# Recognition of a HicA family toxin by a nanobody

The target was an addiction module toxin of the HicA family, the toxic partner in a bacterial toxin–antitoxin pair.

Target sequence: MPELPVLSGAEMIKRLERLGFEQIRQRGSHVILRRGTVGCVVPIHDPLKKGTMAGILRQAHVSREEFVEAAR

Starting nanobody (VHH, 116 residues): QLQLVESGGGLVQAGGSMRLSCAASGSISGYEIGWHRQAPGKQRELVAAIIIDYLEYDDSVKGRFTISRDNTKNTVYLQMNSLKVEDTAVYYCARRADFSSDRFYWGQGTQVTVSS

Predicted structure:
């Protein structure tokens, strides 16, 4: 299982966007993204804790492998 | 299409507690669902919502109200503690039609009246 990178909320959002997610709303310090029928909520914090990122990937139905491979 | 039916409203003294329920005719899992309220002469405002796993509360109810859901019963709840006269309103259950829509399905509302 690949290790999750250390990312800010903004960097997490950019990577999710490369995976096909779209920002649809912001509620305070949280951004809601959607891809098809699934969605996730990303806090805008620097940096995100590993557990927070893992939770977001579960919400989004994105594997760690997919996420790491979407790096630029 | 989706039907939402609120229950549990009524008259309660200030400082008291009340629990609202909202039964949905379809799935609430994976949607934005929550409670809004409208006091006389005011615009309808968000009270609490569940967005996936994120819980959002209006600042005026934080620490006093708790939103929860039971996905197996397609039901969302609002536990209201330490009620104030200013909490008096019609409370509406609402589910966003989908993640990108500005449209909601609305219940018919339940009156909550907090007396001093």
């Amino acid at each position: 299982m690949p290790e999750l990178p250390v990312l800010s909320g903004a960097e997490m959002i950019k990577r999710l966007e490369r995976l096909g997610f779209e920002q649809i709303r912001q509620r305070g310090s949280h951004v809601i993204l959607r891809r098809g029928t699934v969605g996730c909520v990303v806090p805008i914090h620097d940096p995100l804790k590993k557990g927070t990122m893992a939770g977001i990937l579960r919400q989004a139905h994105v594997s760690r492998e997919e996420f790491v491979e979407a790096a630029r | 299409q989706l039907q939402l039916v609120e229950s549990g409203g009524g008259l309660v003294q200030a400082g008291g507690s009340m629990r609202l329920s909202c039964a949905a005719s379809g799935s609430i899992s994976g949607y934005e669902i929550g409670w809004h309220r409208q006091a006389p002469g005011k615009q309808r405002e968000l009270v609490a919502a569940i967005i996936i796993d994120y819980l959002e509360y209006d600042d005026s109810v934080k620490g006093r109200f708790t939103i929860s859901r039971d996905n197996t019963k397609n039901t969302v709840y609002l536990q209201m503690n330490s009620l104030k006269v200013e909490d008096t309103a019609v409370y509406y259950c609402a589910r966003r039609a989908d993640f990108s829509s500005d449209r909601f399905y609305w219940g018919q509302g339940t009156q909550v009246t907090v007396s001093s």

The site lay mainly on the target's strands, where the basic residues R25, R27 and R34 adjoined a largely nonpolar patch of I32, G39, C40 and V41, bordered by H30 and the helical Q59. Numbering is sequential along each chain and follows no antibody scheme. All structures and effects on binding were computed, so they are plausible estimates and not measurements.

## 1. E32D/R96K/S100P

Variant E32D/R96K/S100P was predicted to have lower affinity than the starting design, which remained the current lead. In that design, binder E32 formed salt bridges with target R25 and R27, binder R96 lay near the same arginines, and binder S100 hydrogen-bonded to target R34. The variant could not be placed reliably. Aspartate has less reach and proline lacks a hydroxyl, so lost polar contacts were a plausible cause.

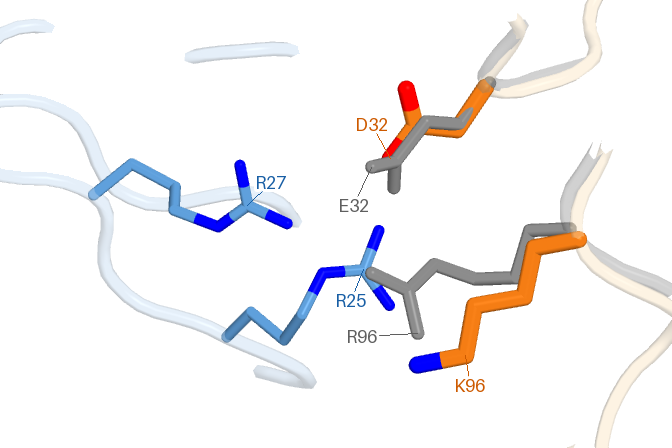
E32D and R96K overlaid on the earlier pose, with old side chains in gray, new ones in orange, and target R25 and R27 in blue. Here and below, any dashes link polar atoms that lie close in one sampled model; the text follows the consensus of the predictions, so the two can differ.

## 2. I51L/I52G/Y54F

The predicted grip of the I51L/I52G/Y54F variant loosened. The binder's CDR2 had covered the nonpolar patch: I51 against target I32, I52 against target G39, C40, V41 and Q59, and Y54 against target H30 and V41. No dependable arrangement emerged afterward. Glycine removed an entire packing side chain, although its effect could not be separated from those of the milder substitutions.

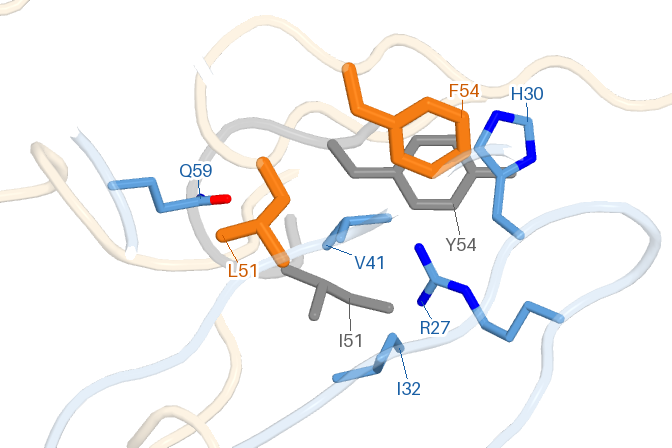
Y54F and I51L beside target H30, I32 and V41.

## 3. I51A/D98S

Modelling placed I51A/D98S below the current lead. Binder I51 had rested on target I32, whereas binder D98 had no consistent partner. The variant's position was uncertain, but alanine may have been too small to maintain the hydrophobic contact.

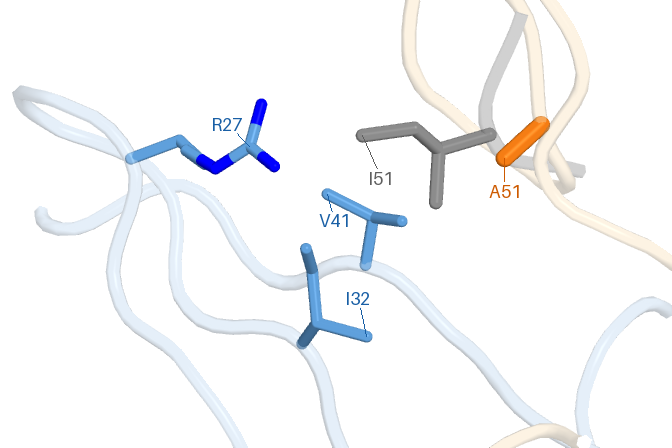
I51A overlaid on the earlier pose, near target R27, I32 and V41.

## 4. I52Q/Y54R

Variant I52Q/Y54R was classed as affinity-lowering in the prediction. Glutamine put an amide where binder I52 had covered target G39, C40 and V41, and arginine replaced the ring that lay on target H30 and V41. No clear binding mode resulted. Burying polar groups is costly, and extra positive charge probably suited this basic surface poorly.

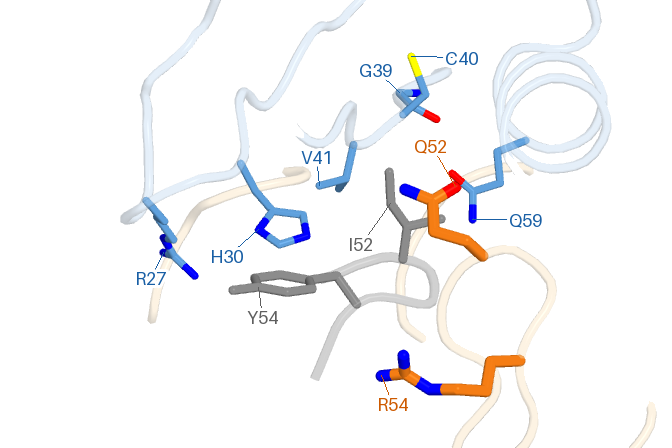
I52Q and Y54R with target H30, G39, C40, V41 and Q59.

## 5. I52N/Y54S/F99N

With I52N/Y54S/F99N, the modelled hold on the target weakened. Binder F99, in CDR3, had lain against target I24, R34 and G39, with a backbone hydrogen bond to target R25. Exchanging it and the bulky CDR2 residues for smaller polar ones presumably removed much of the buried nonpolar surface, and the complex became ill defined.

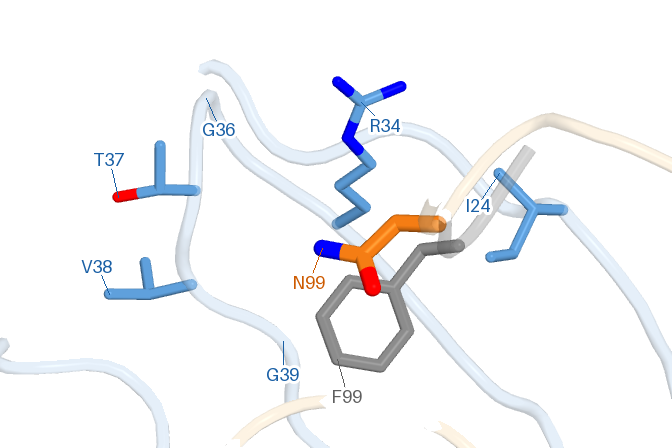
F99N overlaid on the earlier pose, near target I24, R34 and G39.

## 6. I52G/E56D/R103K

The calculation ranked I52G/E56D/R103K beneath the current lead. Binder E56 had leaned on target R27 and formed a salt bridge with it, while binder R103 had no lasting contact. With no reliable geometry for the variant, either the lost packing of binder I52 or the shorter acid could have been responsible.

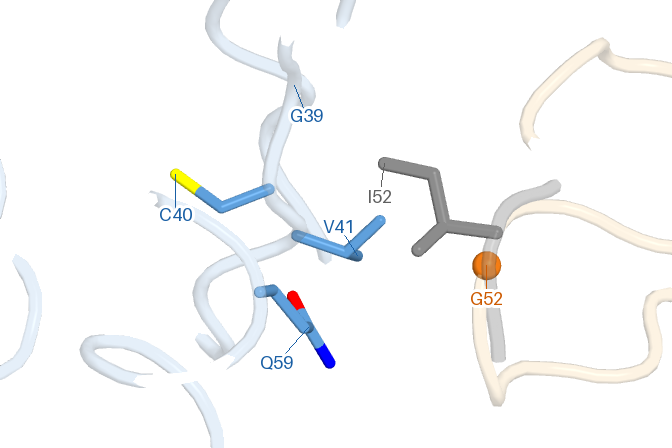
I52G overlaid on the earlier pose, near target G39, C40, V41 and Q59.

## 7. I51L/D53T/R96E

Variant I51L/D53T/R96E was predicted to roughly preserve affinity and was not carried forward. Binder L51 kept the contact with target I32 and reached target R25. Binder T53 packed against and hydrogen-bonded to target Q59, which the aspartate had only grazed, and binder E96 replaced a like-charge approach to target R25 with a salt bridge.

Losses elsewhere may have offset these gains: binder I52, E56 and F99 ceased to pack against target Q59, R27 and G39, respectively.

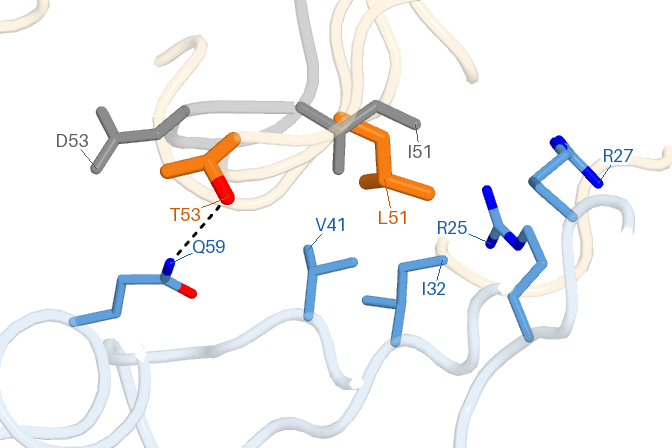
I51L and D53T with target R25, I32 and Q59.

## 8. I52V/R96E

The predicted grip of the I52V/R96E variant tightened, and it became the current lead. Binder R96 had held a positive charge near target R25 and R27; the glutamate still lay against target R25 but formed salt bridges with it and target R34. The smaller binder V52 retained target G39 and Q59 while giving up C40 and V41.

Nearby, binder I51 reached target V41, binder Y54 hydrogen-bonded to target H30, and binder G30 gained a backbone hydrogen bond to target R34. Binder E56 lost its salt bridge to target R27, and binder F99 left target G39. Turning repulsion into attraction was a likely contribution, but neither substitution was tested alone, and R96E had brought no net gain with its companions in trial 7.

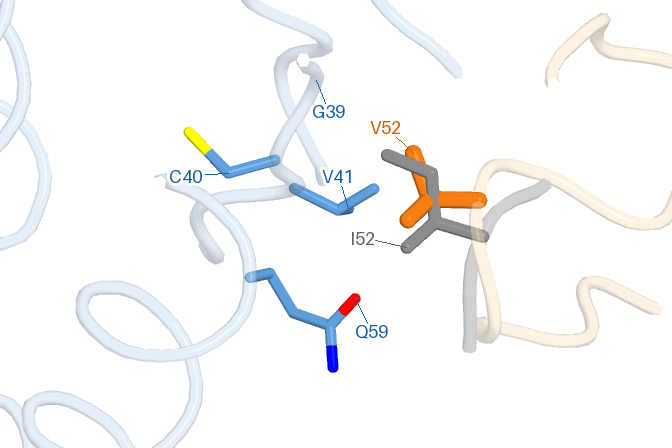
I52V beside target G39, C40, V41 and Q59.

## 9. Y31P/V52T/D102R

Modelling put Y31P/V52T/D102R below the current lead. Binder D102 now formed a salt bridge with target R25, and the arginine exchanged this for a probably repulsive approach to target R34. Binder T52 met target V41 instead of G39 and Q59, while binder position 31 stayed marginal. The hydrogen bonds from binder G30 and Y54 also disappeared, so the charge reversal need not have acted alone.

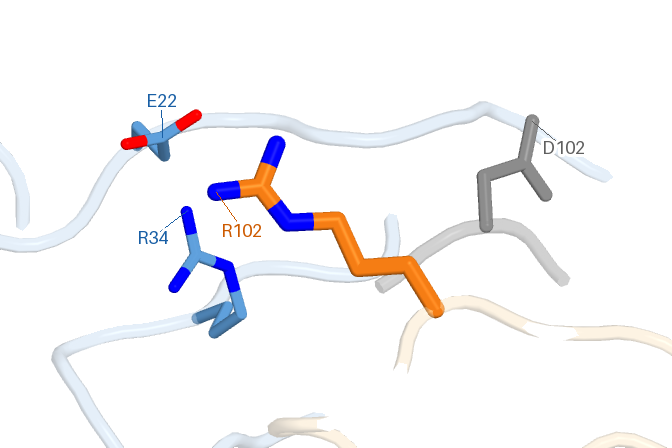
D102R near target E22 and R34, with the old binder overlaid on the new pose.

## 10. F99V/F104E

Variant F99V/F104E was predicted to lower affinity sharply. In the current lead, binder F99 lay against target R34 and T37, and binder F104 against target R25. The variant had no well-defined placement. Aromatic rings offer broad surfaces to arginine side chains, and an added acid apparently could not compensate for removing both.

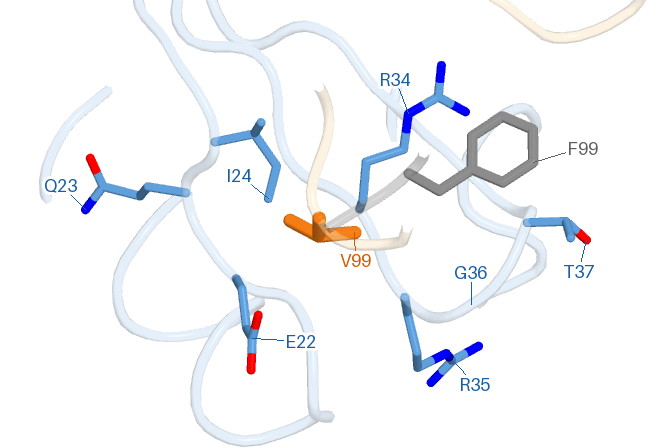
F99V overlaid on the earlier pose, near target I24, R34 and T37.

## 11. F99T/F104R

The computed grip of F99T/F104R loosened greatly. The same binder rings were removed, again leaving no trustworthy structure. Threonine offered target R34 and T37 less surface, and arginine would have brought like charge toward target R25. A similar outcome with either charge at binder position 104 suggested that ring loss was the shared problem.

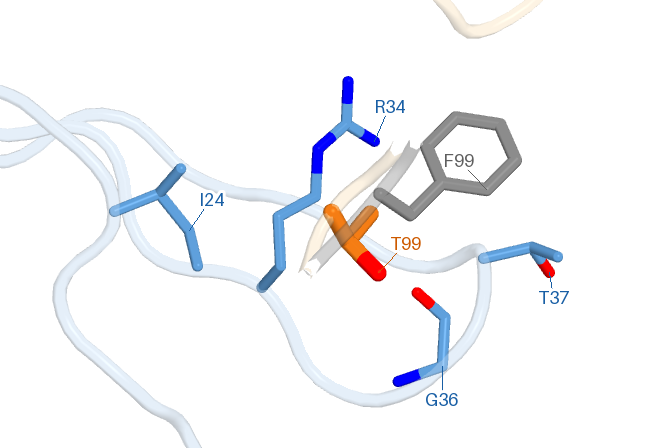
F99T overlaid on the earlier pose, near target I24, R34 and T37.

## 12. V52Y/E96R

The prediction placed V52Y/E96R behind the current lead. Binder Y52 added target I32, C40 and V41 to valine's contacts, but binder R96 traded salt bridges for proximity to the like charges of target R25 and R27. The nanobody shifted, restoring its E56 salt bridge to target R27 while losing the backbone hydrogen bonds of its G30 and S101. Broader packing apparently did not outweigh the charge mismatch and displacement.

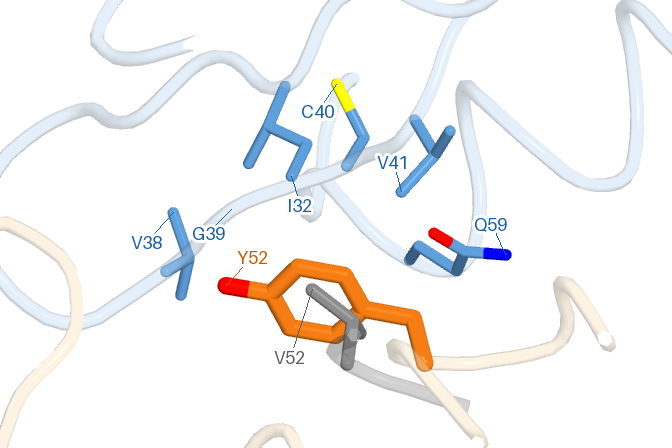
V52Y with target I32, G39, C40, V41 and Q59.

## 13. I51L/Y54F/E96R

Variant I51L/Y54F/E96R was computed to be strongly affinity-lowering. Binder I51 had fitted against target R27, I32 and V41, and leucine altered that shape. Phenylalanine lacked the hydroxyl available to binder Y54 for bonding to target H30, and binder R96 could not pair with target R25 or R34. No convincing complex emerged, perhaps because these costs accumulated.

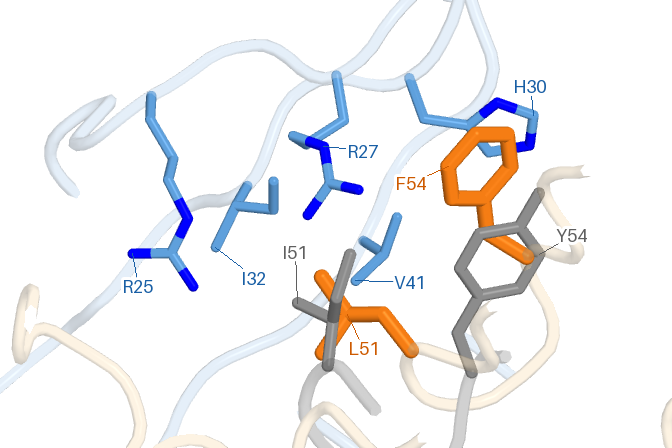
I51L and Y54F with target R27, H30, I32 and V41.

## 14. Y31H/D53M/E56V

The modelled grip of Y31H/D53M/E56V slackened. Binder M53 and V56 settled against target Q59 and R27, which their acidic predecessors had only brushed, and binder H31 remained peripheral to target R34. However, binder V52 left target G39, and binder Y54 lost its hydrogen bond to target H30. These losses, or the removal of negative charge near a basic surface, may have outweighed the new packing.

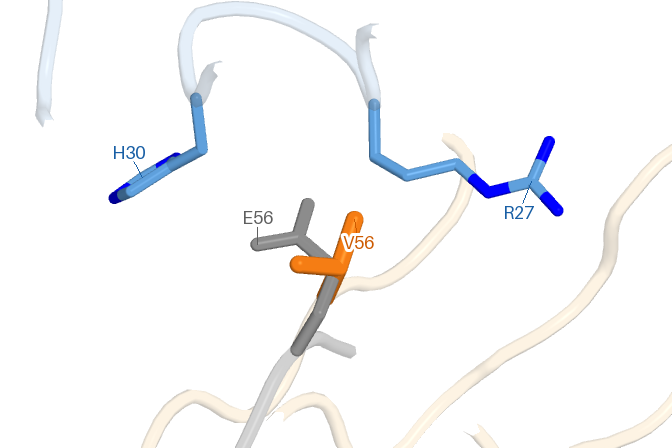
E56V beside target R27 and H30.

## 15. V52F/S100T/F104Y

V52F/S100T/F104Y fell below the current lead in predicted binding. Binder F52 spread onto target I32, V38 and C40, but binder I51 lost target R27 and V41, and binder Y54 lost its hydrogen bond, suggesting that the ring displaced its neighbors. Binder Y104 gave up target R25 and merely skimmed R27, while binder T100 had no stable partner. A restored salt bridge between binder E56 and target R27 did not suffice.

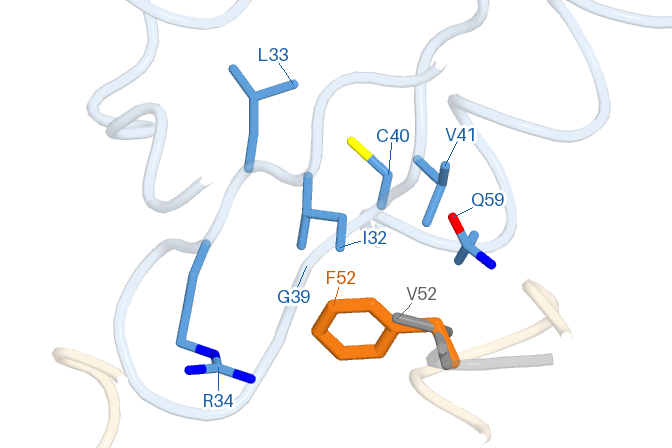
V52F with target I32, G39, C40 and Q59.

## 16. F99S/S101N

Variant F99S/S101N was expected to lose much of its affinity. Serine removed the binder ring that covered target R34 and T37, and the variant could not be positioned with confidence. Binder S101 had made a backbone hydrogen bond to target R25, which asparagine could in principle retain, so the missing ring was the likelier, though unproven, cause.

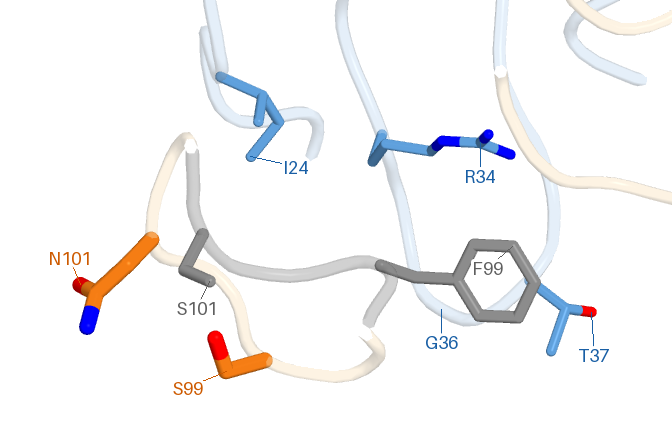
F99S and S101N overlaid on the earlier pose, near target I24, R34 and T37.

## 17. G30D/S100V/D102Y

The predicted hold of G30D/S100V/D102Y weakened severely. Binder S100 had scarcely met target I24, but binder D102 had paired with target R25, a salt bridge that tyrosine could not reproduce. Replacing binder G30 may also have disturbed the conformation behind its backbone hydrogen bond to target R34. The variant's binding geometry remained unresolved.

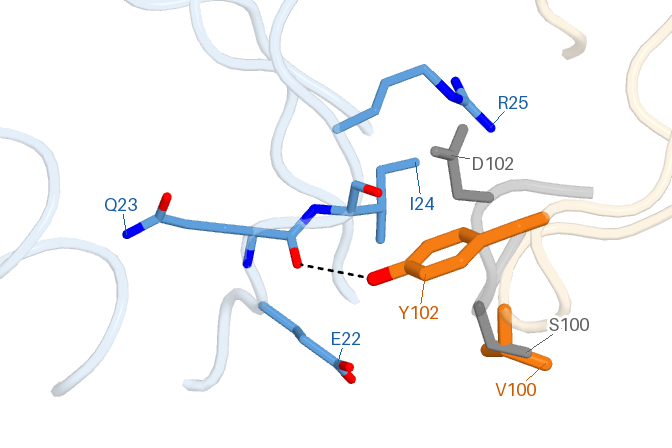
D102Y and S100V with target E22, Q23, I24 and R25.

## 18. Y54W/E56W/S100M

Modelling placed Y54W/E56W/S100M above the current lead, and all three substitutions were carried forward. Where serine had only grazed target I24, binder M100 lay against target E22, R34 and R35, plausibly using its flexible chain to meet their aliphatic portions. Binder W54 kept the packing against target H30 and V41 without tyrosine's hydrogen bond, and binder W56 made only glancing contact with target R27 and G28.

The binder's framework residue L46 also reached target R27, while binder D102 lost its packing against target R25 but kept the salt bridge. A wider contact surface probably explained the gain, although no single substitution could be credited.

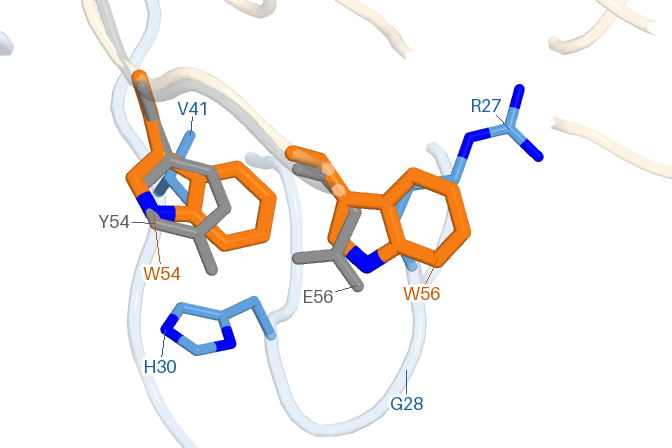
Y54W and E56W with target R27, G28, H30 and V41.

## 19. F99G/F104W

Variant F99G/F104W was predicted to reduce affinity drastically. Binder W104 preserved the contact with target R25, whereas binder G99 lost target T37 and hardly reached R34. Binder V52, E96 and M100 also lost packing, which new contacts from binder W54 and W56 did not redeem. The contacts pointed to removal of the F99 ring, in keeping with every earlier replacement of that binder residue.

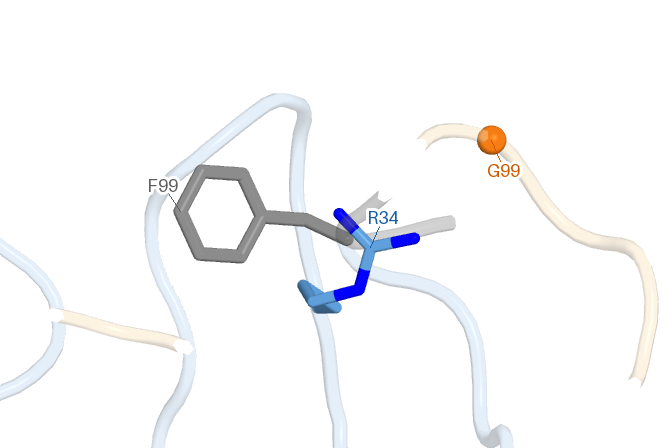
F99G near target R34, with the old binder overlaid on the new pose.

## The resulting design and the target's preferences

The best design came from trial 18 and carried I52V/Y54W/E56W/R96E/S100M. Its predicted binding was far better than that of the starting nanobody, and its interface was modelled with moderate confidence.

Final sequence: QLQLVESGGGLVQAGGSMRLSCAASGSISGYEIGWHRQAPGKQRELVAAIIVDWLWYDDSVKGRFTISRDNTKNTVYLQMNSLKVEDTAVYYCAREADFMSDRFYWGQGTQVTVSS

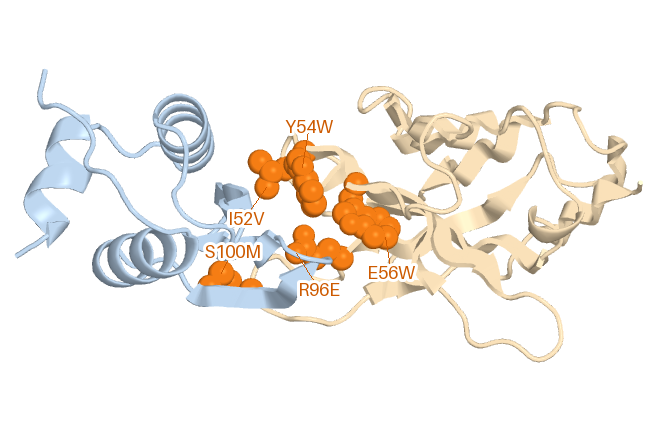
The whole final complex, with the target in pale blue, the binder in pale orange, and side chains that differ from the start as orange spheres.

Opposite the target's R25, R27 and R34, the predictions favored acids accompanied by nonpolar packing. Binder E32, E96 and D102 supplied the charge, F99 and F104 the rings, and M100 a flexible extension, with backbone hydrogen bonds at binder G30 and S101. Over the target's nonpolar patch, they favored binder I51, a compact hydrophobic residue at 52 and an aromatic one at 54.

They disfavored variants with positive charge at binder position 96 or 102, without the ring at 99, or with glycine, polar or aromatic residues at 52. Because substitutions came in groups, these preferences remained inferences. Extra contacts at one position were no assurance of better predicted binding when neighboring positions lost theirs.